# Fitting an antibody Fv to a helical face of RecJ

A leucine near the start of a helix, just past a proline-containing loop, marked the middle of this site on the bacterial single-stranded-DNA-specific exonuclease RecJ. Around it lay aliphatic side chains and several glutamates. All structures and binding effects described here were computed, not measured.

Target sequence: MTRVLTDRDTGDETLALYAPLDVLAWRYEQLEQAGYPVLVALELAENPGVDLHRACEMLGNGASVEDAVRILV

Starting Fv: VH: QVQLVQSGAEVKKPGASVKVSCKASGYILTKDSIHWVRQAPGQRLEWMGWILIGYDLTRYSQKFQDRVTITRDTSTTTAYMELSSLRSEDTAVYYCALERDATGRLALDIWGQGTMVTVSS VL: DIVMTQSPDSLAVSLGERATINCKSSQSSFTPPLGKNVLAWYQQKPGQPPNLLIYWASTRYSGVPDRFSGSGSGTDFTLTISSLQAEDVAVYYCHQEYGSRATFGGGTKVEIK

Binder residues carry H: or L: for the heavy or light chain, numbered sequentially along each, and target residues have no prefix. Initially, H:W50 and H:L106 met that leucine, L39, while H:D101 hydrogen-bonded to the V38 backbone and H:R59 paired with E43. CDR-L1 lay over Y28 and L42. Each trial was compared with the best design so far, called the reference.

## Trial 1

For L:E97Q with L:Y98R, the model expected binding to rise. In CDR-L3, the tyrosine had only grazed L15 and E46, whereas arginine formed a salt bridge with E46. Position 97 stayed at the edge of L39 but shed its charge. Both replacements plausibly suited an acidic surface, and the pair entered the reference.

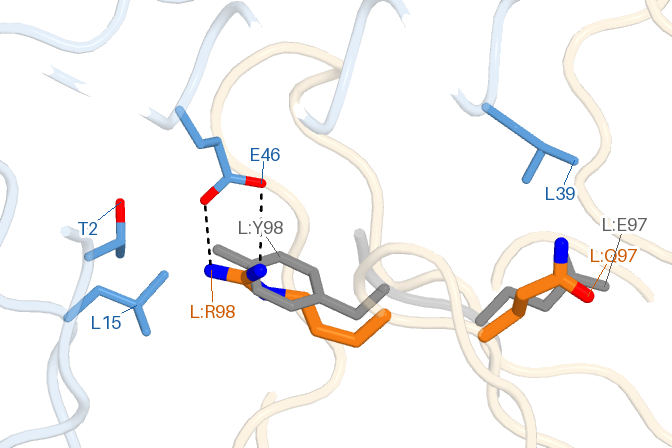
L:Y98R and L:E97Q near L15, L39 and E46, with old side chains gray, new ones orange and target residues blue. Dashes in these pictures mark polar contacts in a single prediction; the text goes by what most predictions agree on, which may be fewer bonds.

## Trial 2

H:Y55A with H:R59H was computed to be negative for binding. In CDR-H2, the tyrosine had covered P37, V65 and E66, and alanine kept no stable contact. Histidine brushed E43 where arginine had made a salt bridge. Either loss could have been responsible, and neither replacement was kept.

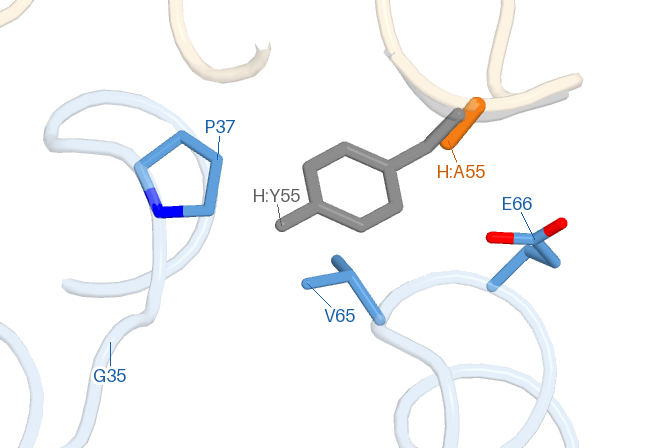
H:Y55A beside P37, V65 and E66.

## Trial 3

The variant combining H:Y55D, H:G104A and L:P32L was predicted to be beneficial. H:D55 gave up P37 but hydrogen-bonded to the backbone of V65 and E66, where a helix begins and free amide groups typically welcome a carboxylate. In CDR-H3, the methyl of H:A104 rested against V38, which glycine had scarcely reached. In CDR-L1, position 32 exchanged L15 and L17 for L21 and L24. All three were carried forward, their separate contributions unknown.

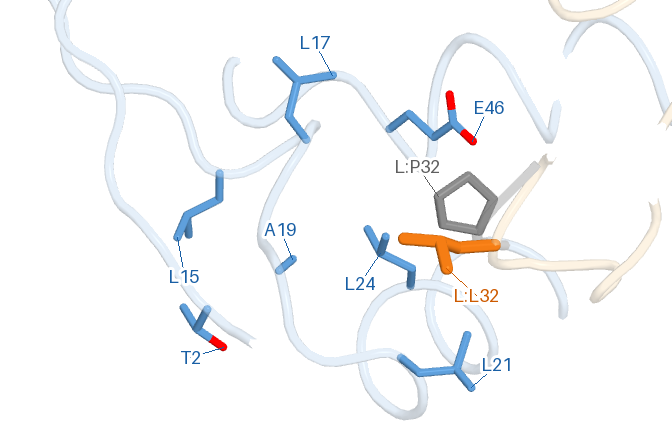
L:P32L among L15, L17, L21 and L24.

## Trial 4

With H:D101E, L:V38S and L:R98Y, the modelled interface bound far worse. The glutamate preserved the V38 backbone bond, but its extra length brought negative charge close to E32. Restoring L:Y98 removed the E46 salt bridge, and L:T31 also lost a hydrogen bond to E46. Light-chain position 38 had no lasting contact either way. Electrostatics offered a likely explanation, and the reference stood.

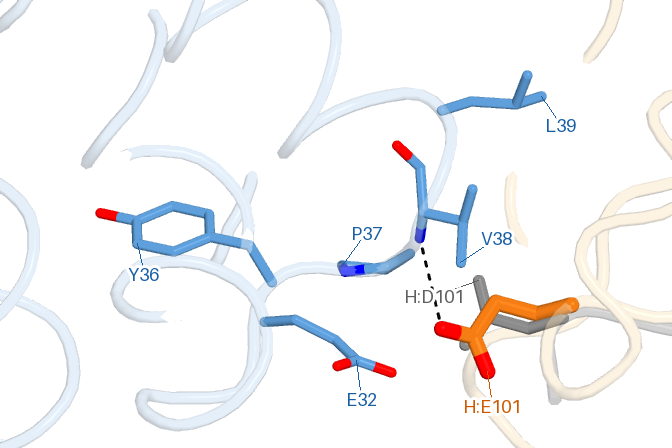
H:D101E with E32, P37 and V38.

## Trial 5

Bearing H:L52M, H:D101N and H:L106Q, the binder was predicted to hold the target much less strongly. Each new side chain kept its predecessor's partners: P37 and V65 at position 52, P37 and V38 at 101, and L39 at 106. The contacts therefore did not explain the drop, although a polar glutamine against L39 was one suspect. The variant was dropped.

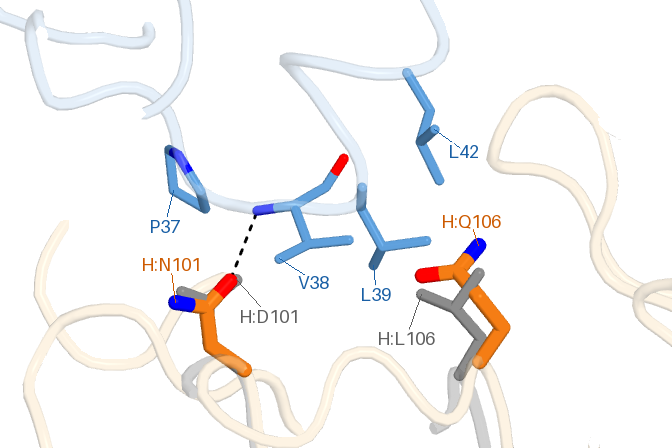
H:D101N and H:L106Q around P37, V38 and L39.

## Trial 6

For H:E99M alone, predicted binding rose. Both side chains lay against L39 from the base of CDR-H3, but methionine probably spared the cost of burying a carboxylate beside a leucine. H:L106 also gained V38, and H:D55 settled against E66. This became the reference.

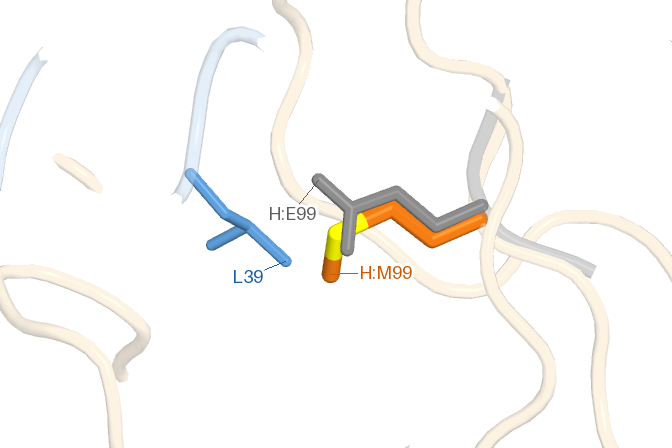
H:E99M next to L39.

## Trial 7

The computed effect of H:H35R with H:D101I was strongly negative. The model could not place the binder reliably, so there were no new contacts to interpret. Isoleucine could not have reproduced the aspartate's side-chain hydrogen bond, and arginine introduced bulk and charge where the CDR-H1 histidine had skimmed L39. Both were discarded.

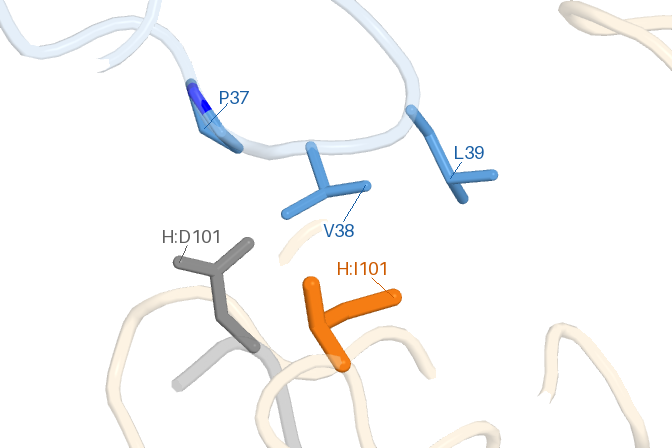
H:D101I with P37, V38 and L39.

## Trial 8

H:L52V with L:T31W was judged detrimental in the prediction. The tryptophan reached L39, L42 and E46 and hydrogen-bonded to E46, far more than threonine had managed, and H:K31 gained a salt bridge with E32. However, the shorter H:V52 lost V65, H:L57 lost V40 and L:L34 lost Y28. The new contacts apparently did not repay those losses, and the reference stayed.

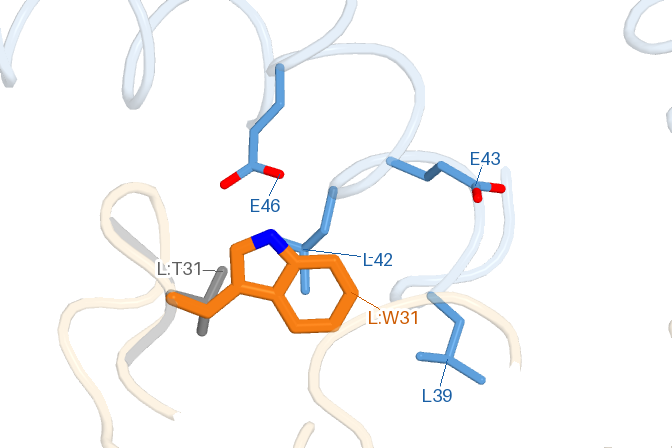
L:T31W near L39, L42 and E46, with the old binder superimposed on the new pose.

## Trial 9

For H:M99W with H:D101Y, the interface was modelled as binding far worse. Tryptophan touched V38 as well as L39. Tyrosine found a hydrogen bond to E32 but gave up P37 and the V38 backbone bond. H:A104 and H:L106 also came away from V38, suggesting that the rings crowded CDR-H3. Neither was retained.

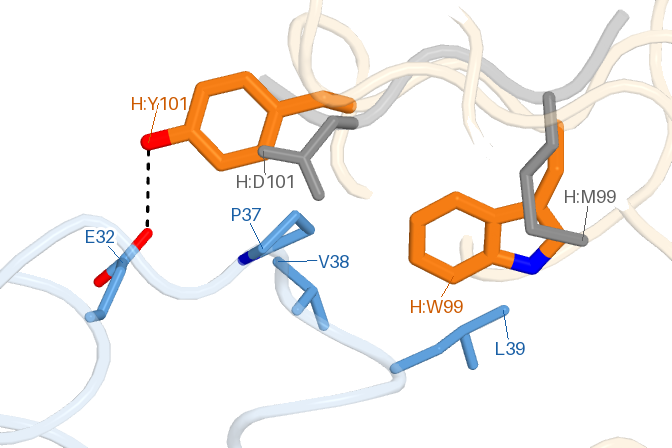
H:D101Y and H:M99W around E32, V38 and L39.

## Trial 10

Carrying H:M99I, the binder held the target with about the same predicted strength. Isoleucine made no persistent contact with L39, so the gain in trial 6 probably owed more to removing the glutamate than to methionine's reach. H:M99 remained.

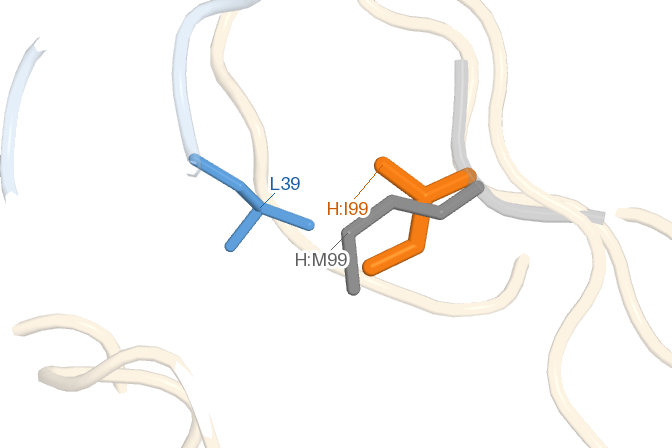
H:M99I next to L39.

## Trial 11

For H:L57Y with H:D101N, the model expected binding to hold roughly steady. Tyrosine kept V40, E66 and V69, added V65 and hydrogen-bonded to E43. Asparagine again preserved the V38 backbone bond. Unless the tyrosine masked a penalty, H:N101 was tolerable, which shifted suspicion for trial 5 toward H:L52M or H:L106Q. The reference was unchanged.

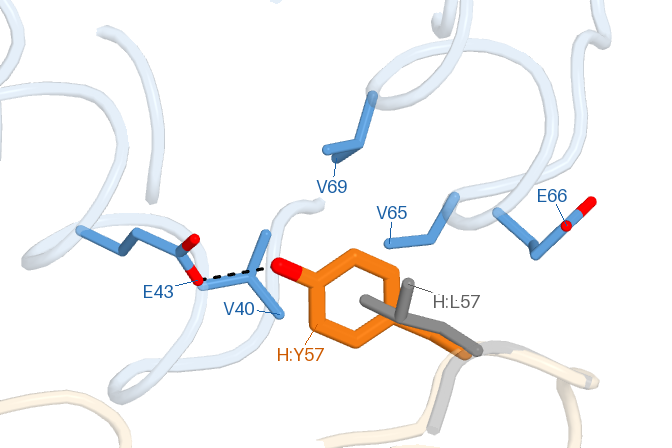
H:L57Y among V40, E43, V65, E66 and V69.

## Trial 12

H:L57Y, H:D101F and L:P33V together were computed to be very unfavorable, and no trustworthy binding geometry emerged. Since H:Y57 had been accommodated in trial 11, the likelier causes were phenylalanine, whose ring could not supply the backbone bond, or loss of the proline that had met L24, Y28 and L42. The set was rejected.

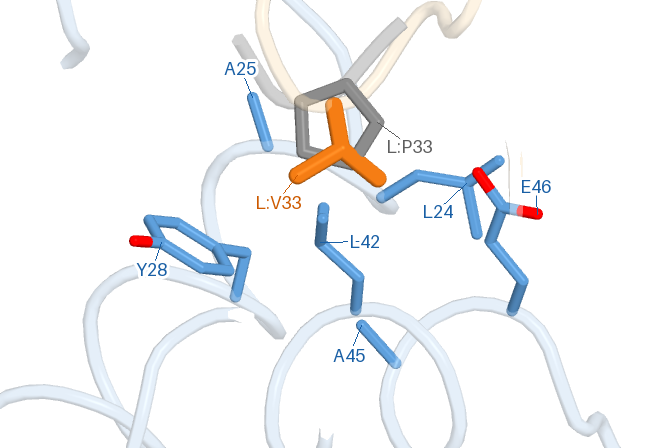
L:P33V with L24, Y28 and L42.

## Trial 13

L:P33A alone proved essentially inconsequential in the model. Alanine retained Y28 while letting go of L24 and L42, so those proline contacts seemed dispensable. That pointed further toward H:D101F in trial 12, although valine was never tested alone. L:P33 stayed.

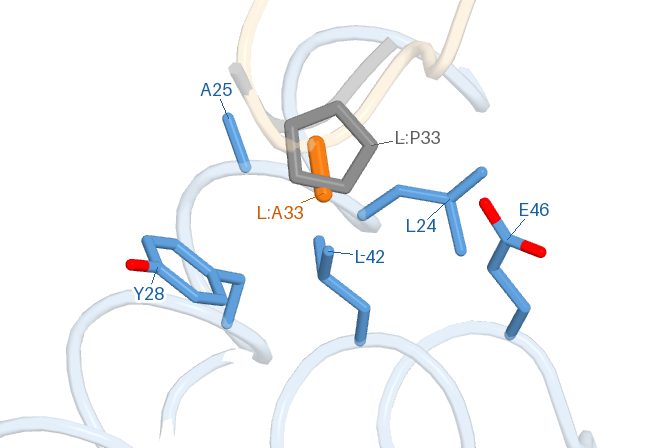
L:P33A beside L24, Y28 and L42.

## Trial 14

With H:D56H and H:D101L, the predicted interface bound far worse. Histidine removed a like-charge approach to E66, which in principle should have helped. Leucine, however, touched V38 without the backbone bond or the P37 contact, and H:L57 slipped off V40 and V69. Position 101 was again the more plausible cause, and both replacements were set aside.

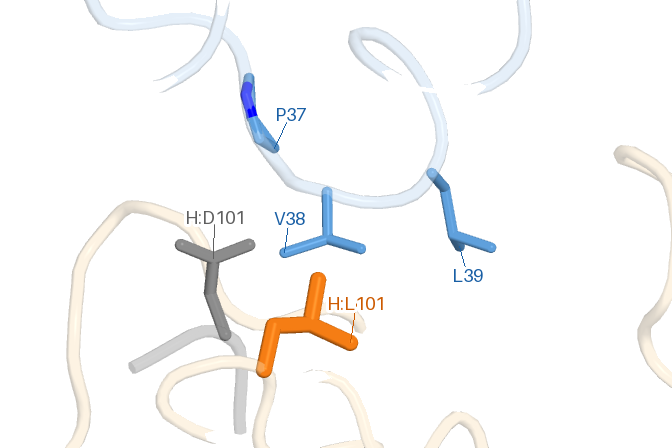
H:D101L against P37, V38 and L39.

## Trial 15

Bearing H:L52F and H:D101T, the binder was expected to bind less strongly. Phenylalanine kept P37 but traded V65 for L39 and V40, while H:L57 lost V40. Threonine maintained the backbone bond without the aspartate's close fit against P37 and V38. That surviving bond may have made the decline milder than with hydrophobic residues at 101. Neither replacement was adopted.

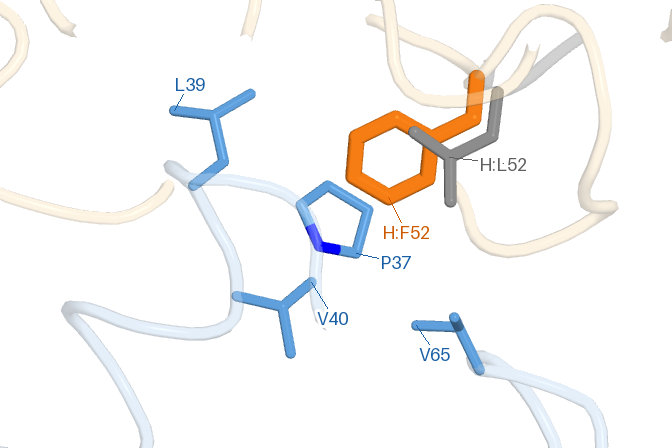
H:L52F among P37, L39, V40 and V65.

## What this target wants from a binder

The best design came from trial 6 and carried H:Y55D, H:E99M, H:G104A, L:P32L, L:E97Q and L:Y98R. Its interface was confidently modelled, and its predicted binding was far better than at the start.

Final Fv: VH: QVQLVQSGAEVKKPGASVKVSCKASGYILTKDSIHWVRQAPGQRLEWMGWILIGDDLTRYSQKFQDRVTITRDTSTTTAYMELSSLRSEDTAVYYCALMRDATARLALDIWGQGTMVTVSS VL: DIVMTQSPDSLAVSLGERATINCKSSQSSFTLPLGKNVLAWYQQKPGQPPNLLIYWASTRYSGVPDRFSGSGSGTDFTLTISSLQAEDVAVYYCHQQRGSRATFGGGTKVEIK

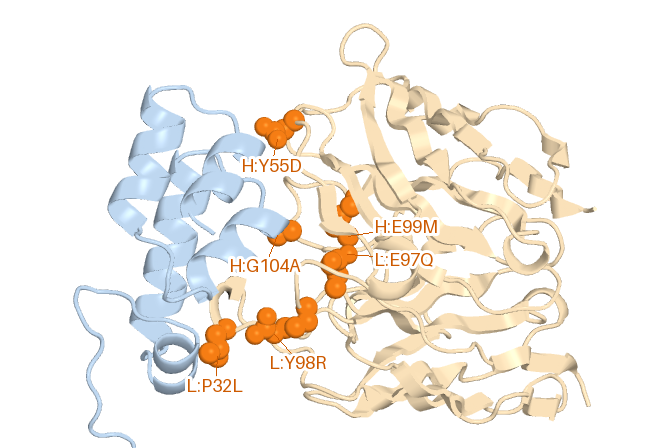
The final complex, with the target pale blue, the binder pale orange and side chains that differ from the start as orange spheres.

The predictions favored nonpolar cover over P37, V38 and L39, supplied by H:W50, H:L52, H:A104 and H:L106. The clearest single lesson was to put an uncharged aliphatic residue at H:99, where methionine and isoleucine served about equally. Leucines at H:57 and L:32 extended that cover toward V69 and L21, while L:33 tolerated alanine.

Short polar side chains appeared to suit the exposed backbone: aspartate at H:55 for V65 and E66, and aspartate, or possibly asparagine, at H:101 for V38. The favored designs also answered E43 and E46 with arginines at H:59 and L:98. Support for these choices came from combined replacements.

On that same evidence, the predictions argued against hydrophobic or longer residues at H:101, giving up the arginine salt bridges, and replacing H:L52. Larger aromatic side chains often added contacts, but no variant that introduced one improved predicted binding.